# Mutations in a nanobody designed against a DUF3572 family protein

Target, a DUF3572 family protein from Paracoccaceae: MKNPGKPPVYGREAAETLGAQALEWLAGDPERLTGFLGASGLSPRELMTRASDPAILGAILDHLMTSDDLVMAFCDAMGLSYLAPQAARAVLPGGETWHWT

Starting nanobody, numbered sequentially along the chain: QVQLQESGGGLVQPGGSLTLSCAASGYTPNIIISGWFRQAPGKENEGVAAIIVRTGLITYADSVKGRFTISRDNAKDTVYLRMNSLKPEDTAIYYCASVKVEPRVGLINYYWGQGTQVTVSS

Predicted structure:
């Protein structure tokens, strides 16, 4: 981890903001966004309808954290602690109750 | 900051065709998804088609698969819905929609056109 520090603390609004930033970052690279849609089972129509849904934003952060390379690239691009996605994810609605289709 | 303008609606007979257009103006960078919704009298809003701007990945509602085609002209910031084999059930107001994400503030904005009426009647 390139930027270890004390864990950031996220409120719900700040966590949703981070999720939205992650969505935009993924959408800037066709392979990254396609990877998320494939892994999540979401269609473009579903993403269009639910892009601001906190559960979807949490799933985006989960996807980032599946690969050290992916999460580090995002955090480096945003100037964030490498602990930020995990901290934000913890305050967003249930990834474990989400069933990908 | 983004305005969407639909055009191309009208009255058409069953089996006919129409093409809707949606031109985006204003500050259009960071639009990530464009699509079409429709609302028929007495029914809930239905997502008809969506396209991911940068990949071209597309999905359709089951009710329109094989009859409707979405496309996007990135140079003109315009999305199209080509509607063939129209049925009375396709009668609705059709709305263009776009999803934009503001990276600095992490704000997800939805933009909607004013809607264009499509009427399929004999």
């Amino acid at each position: 981890m390139k930027n270890p520090g004390k864990p950031p603390v996220y409120g719900r609004e700040a966590a949703e903001t981070l999720g939205a930033q992650a969505l935009e970052w993924l959408a800037g690279d066709p392979e990254r966004l396609t990877g998320f849609l494939g892994a999540s089972g979401l269609s473009p129509r579903e993403l269009m309808t639910r892009a601001s849904d906190p559960a979807i934003l949490g799933a985006i952060l989960d996807h980032l954290m599946t690969s050290d390379d992916l999460v580090m690239a995002f955090c480096d691009a945003m100037g964030l602690s490498y602990l930020a996605p995990q901290a934000a994810r913890a305050v967003l609605p249930g990834g474990e109750t989400w069933h990908w289709t | 900051q983004v305005q969407l303008q639909e055009s191309g609606g009208g009255l058409v007979q069953p089996g006919g065709s129409l093409t809707l257009s949606c031109a985006a103006s204003g500050y259009t960078p960071n639009i990530i998804i464009s699509g079409w919704f429709r609302q028929a009298p007495g029914k809930e809003n239905e997502g008809v088609a969506a396209i991911i701007v940068r990949t071209g990945l597309i999905t359709y509602a089951d009710s329109v698969k094989g009859r409707f085609t979405i496309s996007r002209d990135n140079a003109k910031d315009t999305v199209y819905l080509r509607m063939n084999s129209l049925k009375p059930e396709d009668t609705a107001i059709y709305y263009c929609a776009s999803v934009k994400v503001e990276p600095r503030v992490g704000l997800i904005n939805y933009y909607w056109g004013q809607g264009t009426q499509v009427t399929v009647s004999s």

All structures and outcomes here are computed, and none has been tested by experiment.

## R104→H

R104, in the nanobody's CDR3, only grazes target Q21. With histidine there, the ranking is essentially unchanged and the starting design remains the incumbent. H104 is equally peripheral, which suggests that the long, charged arginine contributes little.

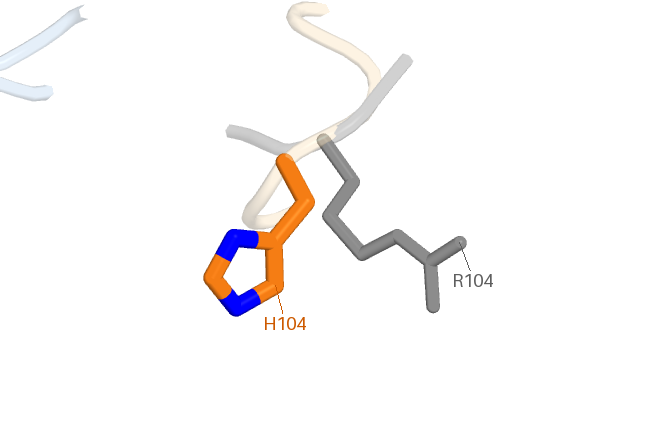
R104→H, with no target residue near enough to draw; close-ups show old side chains in gray, new ones in orange and target residues in blue. Throughout, dashed lines are the polar contacts of just the one model drawn; some don't hold up in repeat predictions, and the text doesn't count them.

## Y110→H

Y110 in CDR3 hydrogen-bonds to the backbone of target M48, T49 and A51. The mutant is a better predicted binder and becomes the incumbent. H110 keeps the M48 bond and adds one to target S52, although nanobody T59 loses its bond to the target's R45 backbone. The smaller polar ring may fit this helix end and loop more comfortably.

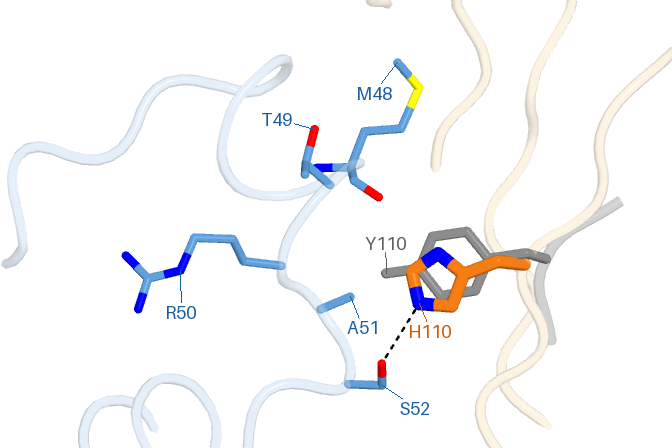
Y110→H beside target M48, T49, R50, A51 and S52.

## G106→V

G106 in CDR3 lies at the fringe of target T17, A20 and Q21. Valine is predicted to be severely damaging. It presses against those same residues, but nanobody P103 loses its backbone hydrogen bond to Q21. The loop probably needs glycine's small size or conformational freedom.

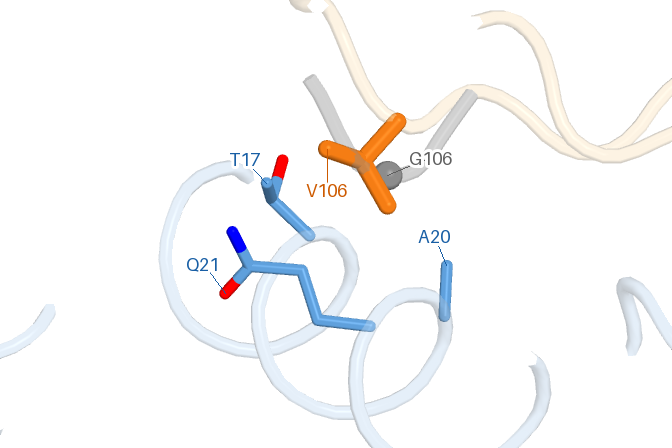
G106→V beside target T17, A20 and Q21.

## T59→I, R104→H and H110→D

T59 in CDR2 rests against target S43, P44 and R45. In CDR3, the backbone of R104 now bonds to target Q21, and H110 bonds to M48 and S52. The mutant ranks far lower and is discarded. It cannot be placed reliably on the target. Since R104→H was harmless earlier, suspicion falls on the other mutations, which cannot be separated.

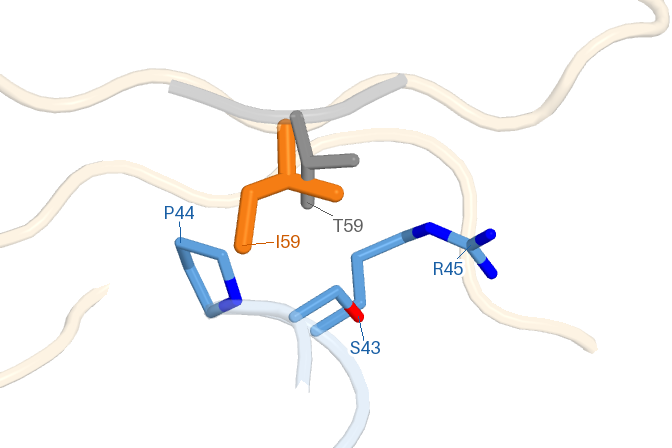
T59→I, laid onto the earlier design's pose, beside target S43, P44 and R45.

## I33→T, T55→I and T59→V

I33 in CDR1 contacts target L47 and M48. In CDR2, T55 meets target P30, while T59 lies along S43, P44 and R45. The calculation strongly disfavors this combination and yields no dependable binding geometry. Placing polar threonine against a hydrophobic patch, or removing the hydroxyl near R45, could be costly, but no single cause is established.

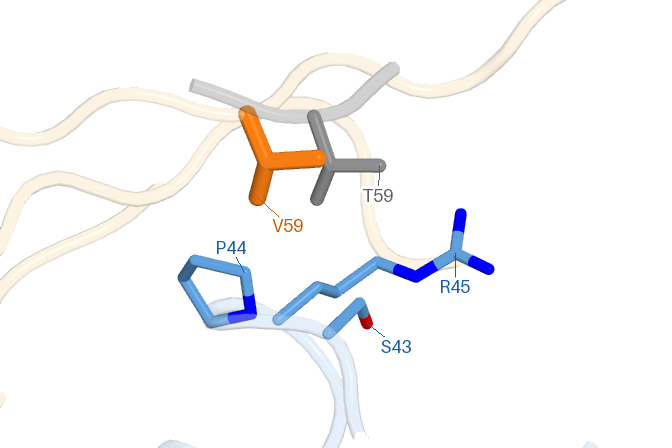
T59→V beside target S43, P44 and R45.

## L57→F

L57 in CDR2 leans on target P44. Phenylalanine makes a poorer predicted binder, so leucine stays. The ring reaches target L37 as well, and nanobody F37 and H110 gain contact with target T49, but nanobody T59 loses contact with R45. The added bulk may shift the neighboring interface unfavorably.

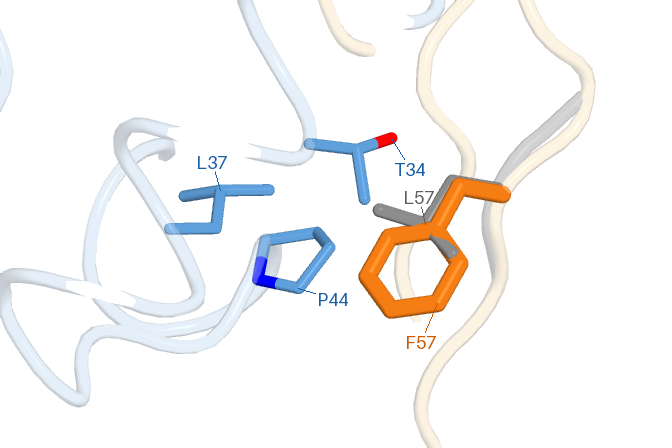
L57→F beside target T34, L37 and P44.

## I52→V, A97→S and V101→E

I52 in CDR2 contacts target L33 and P44. In CDR3, A97 skims target M48, and V101 meets A20 and E24. Together the mutations are predicted to destabilize the complex greatly and are dropped. V52 retains only a faint contact with L33, S97 stays marginal, and nanobody R54 disengages from target G28. E101 brings a negative charge close to target E24, making repulsion a plausible, though not isolated, cause.

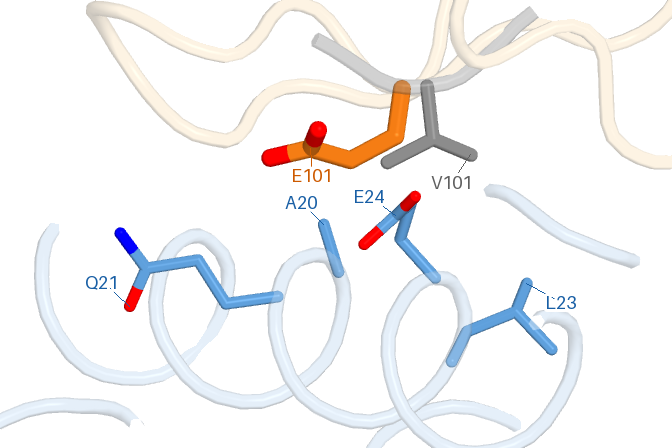
V101→E beside target A20, Q21, L23 and E24.

## I33→M, S34→V and T59→E

In CDR1, I33 sits against target L47 and M48, and S34 just reaches M48. T59 in CDR2 adjoins target S43, P44 and R45. This mutant ranks higher, and all three mutations enter the incumbent. M33 and V34 preserve their predecessors' contacts, while E59 forms a salt bridge with R45 and a hydrogen bond to its backbone. Nanobody R54 also gains a salt bridge, with target E24. Charge pairing is a likely benefit, although this mutant alone cannot apportion credit.

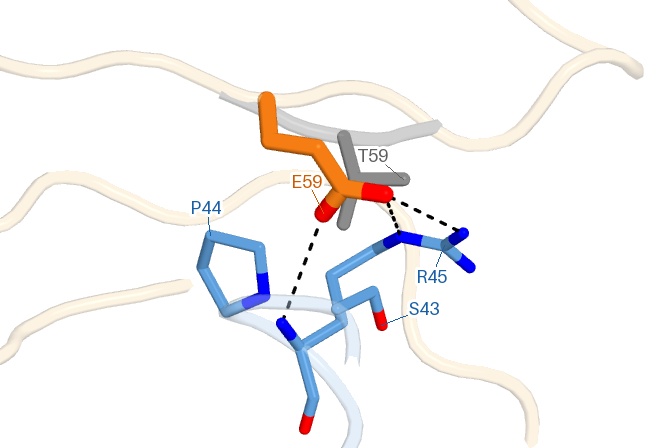
T59→E beside target S43, P44 and R45.

## M33→Y

M33 in CDR1 lies against target L47 and M48. The tyrosine mutant is a much poorer predicted binder, and methionine is retained. Y33 trades L47 for R45, while in the nanobody framework F37 loses target M48 and G47 loses its backbone bond to R45. The rigid ring appears too large for this site.

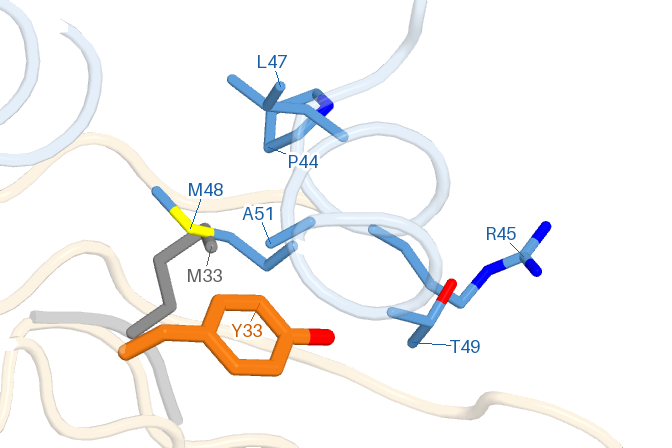
M33→Y beside target P44, R45, L47, M48, T49 and A51.

## V34→M

V34 in CDR1 makes only glancing contact with target M48. Methionine is predicted to be tolerated, without displacing the incumbent. Its extra length brings no closer contact, so this side chain probably contributes little to the interface.

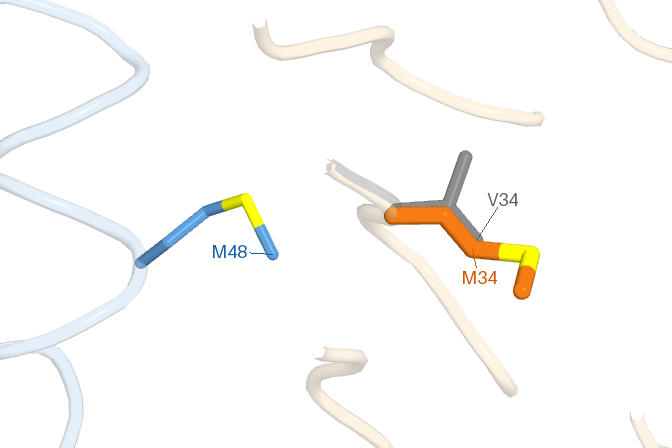
V34→M beside target M48.

## T55→V

T55 in CDR2 touches target D29 and P30. Valine is favored by the calculation and joins the incumbent. It keeps those contacts and adds target G28. Replacing a hydroxyl with a methyl preserves the branched shape and probably suits the nonpolar proline ring better.

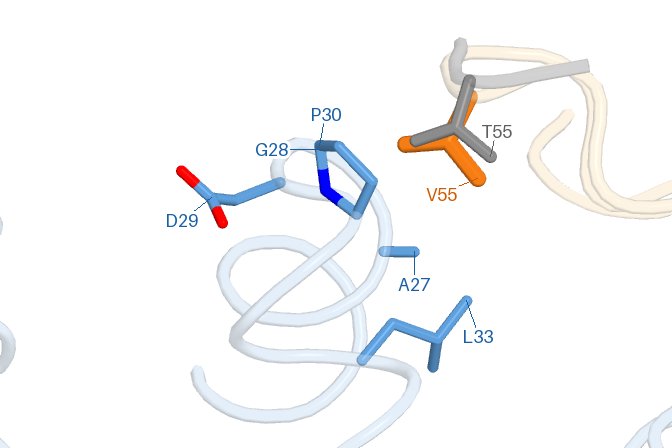
T55→V beside target A27, G28, D29, P30 and L33.

## V101→I

V101 in CDR3 abuts target A20 and E24. Isoleucine leaves the ranking about level and is not adopted. It exchanges A20 for target L23, which nanobody I32 ceases to contact, so the extra carbon seems merely to redistribute the packing.

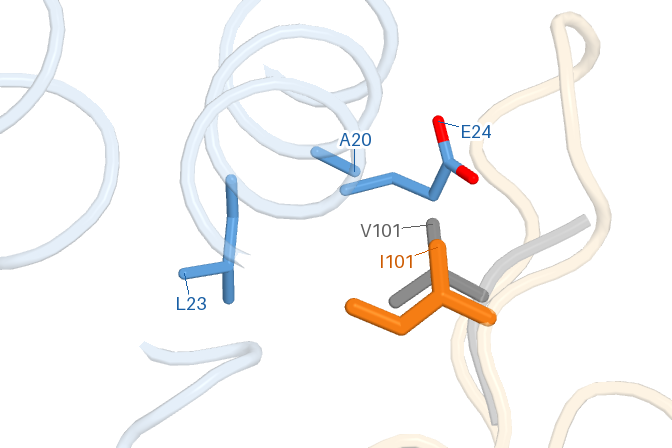
V101→I beside target A20, L23 and E24.

## M33→L, I52→V and L57→I

M33 in CDR1 meets target L47 and M48. In CDR2, I52 contacts target L33 and P44, and L57 also contacts P44. The mutant ranks alongside the incumbent, which stands. Nanobody L33 adds P44 to the methionine's contacts, V52 keeps the isoleucine's partners, and I57 sits more loosely. These aliphatic exchanges appear acceptable together, arguing against I52→V as the sole cause of the earlier decline.

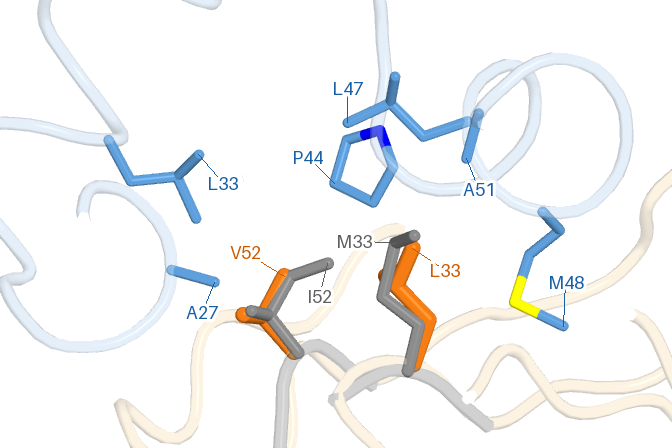
M33→L and I52→V beside target A27, L33, P44, L47, M48 and A51.

## E59→T

E59 in CDR2 contacts target P44 and holds R45 through a salt bridge and a backbone hydrogen bond. Restoring threonine is predicted to be highly damaging, so glutamate stays. T59 still hydrogen-bonds to R45, as the backbone of nanobody Y60 now does, but the salt bridge disappears. This reversion isolates the value of E59 and suggests that neutral hydrogen bonds cannot replace its charge.

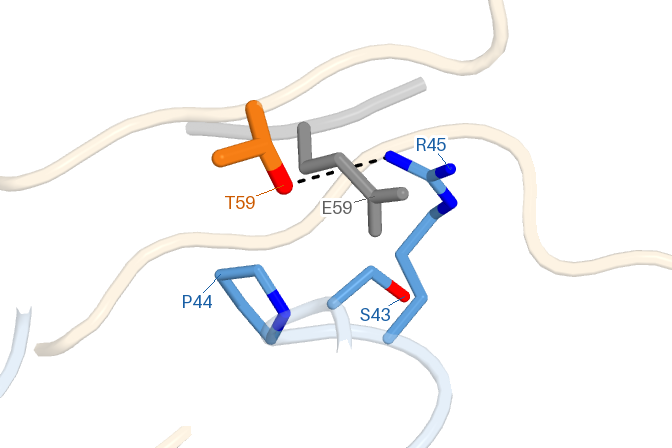
E59→T beside target S43, P44 and R45.

## R54→S

R54 in CDR2 lies against target E24 and G28, forming a salt bridge with E24. The serine mutant ranks lower and is set aside. S54 bonds to the backbone of target A27, but the salt bridge is gone and nanobody V55 loses contact with G28. Arginine's reach and charge probably both matter.

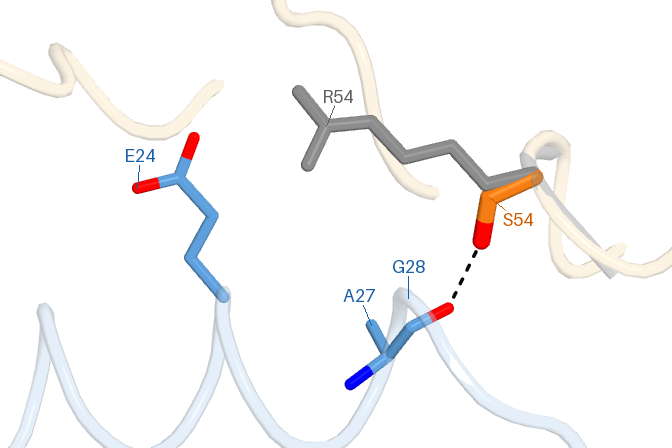
R54→S beside target E24, A27 and G28.

## L57→I

L57 in CDR2 rests on target P44. Taken alone, isoleucine makes no appreciable difference to predicted binding, and the incumbent is kept. I57 only brushes target P30, L33, T34 and P44, suggesting that close packing here matters less than avoiding bulk.

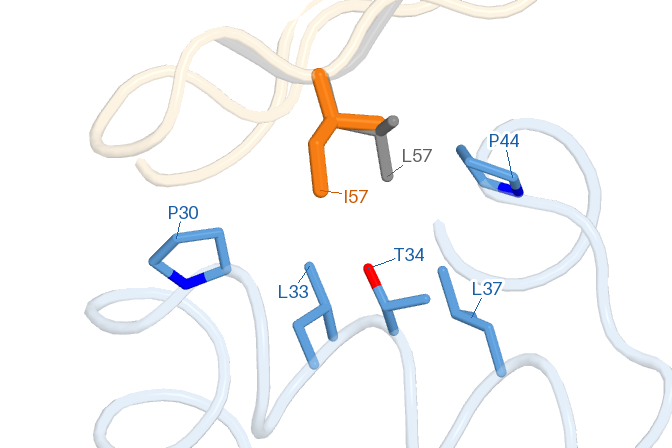
L57→I beside target P30, L33, T34, L37 and P44.

## V34→M

V34 in CDR1, now in a nanobody carrying V55, still only skirts target M48. The calculation is again indifferent to methionine, and valine remains. M34 stays marginal, while nanobody I52 loses contact with target P44 at no evident cost.

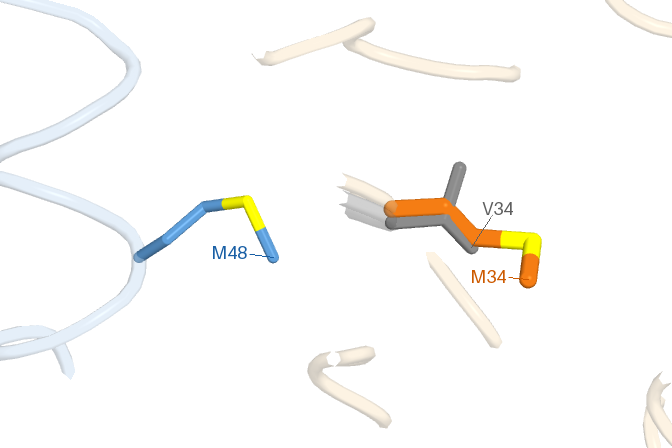
V34→M beside target M48.

## The final design and the target's preferences

The best design carries I33→M, S34→V, T55→V, T59→E and Y110→H. It ranks far higher than the starting nanobody, and its interface is predicted with confidence.

Final sequence: QVQLQESGGGLVQPGGSLTLSCAASGYTPNIIMVGWFRQAPGKENEGVAAIIVRVGLIEYADSVKGRFTISRDNAKDTVYLRMNSLKPEDTAIYYCASVKVEPRVGLINHYWGQGTQVTVSS

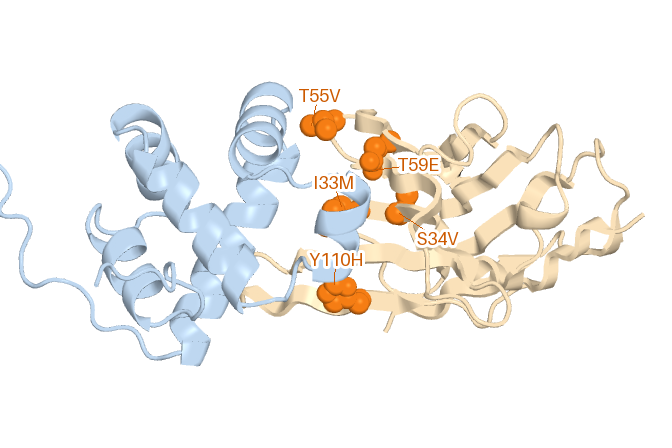
The final complex, with the target in pale blue, the nanobody in pale orange and side chains that differ from the start as orange spheres.

The predictions favor complementary charges on the nanobody: above all glutamate at 59 facing target R45, and also arginine at 54 facing target E24. They favor aliphatic side chains nearby, with methionine or leucine at 33 against target L47 and M48, valine at 55 against P30, and valine or isoleucine at 101 beside E24. Moderately sized aliphatic residues also suit nanobody positions 52 and 57 around target P44. Histidine is preferred to tyrosine at 110, near target S52, and glycine to valine at 106. Nanobody positions 34 and 104 tolerate the substitutions tested singly.

The calculation disfavors aromatic bulk at nanobody positions 33 and 57, and the loss of either salt bridge. A negative charge at 101 is also best avoided, though that evidence comes only from a combined mutant.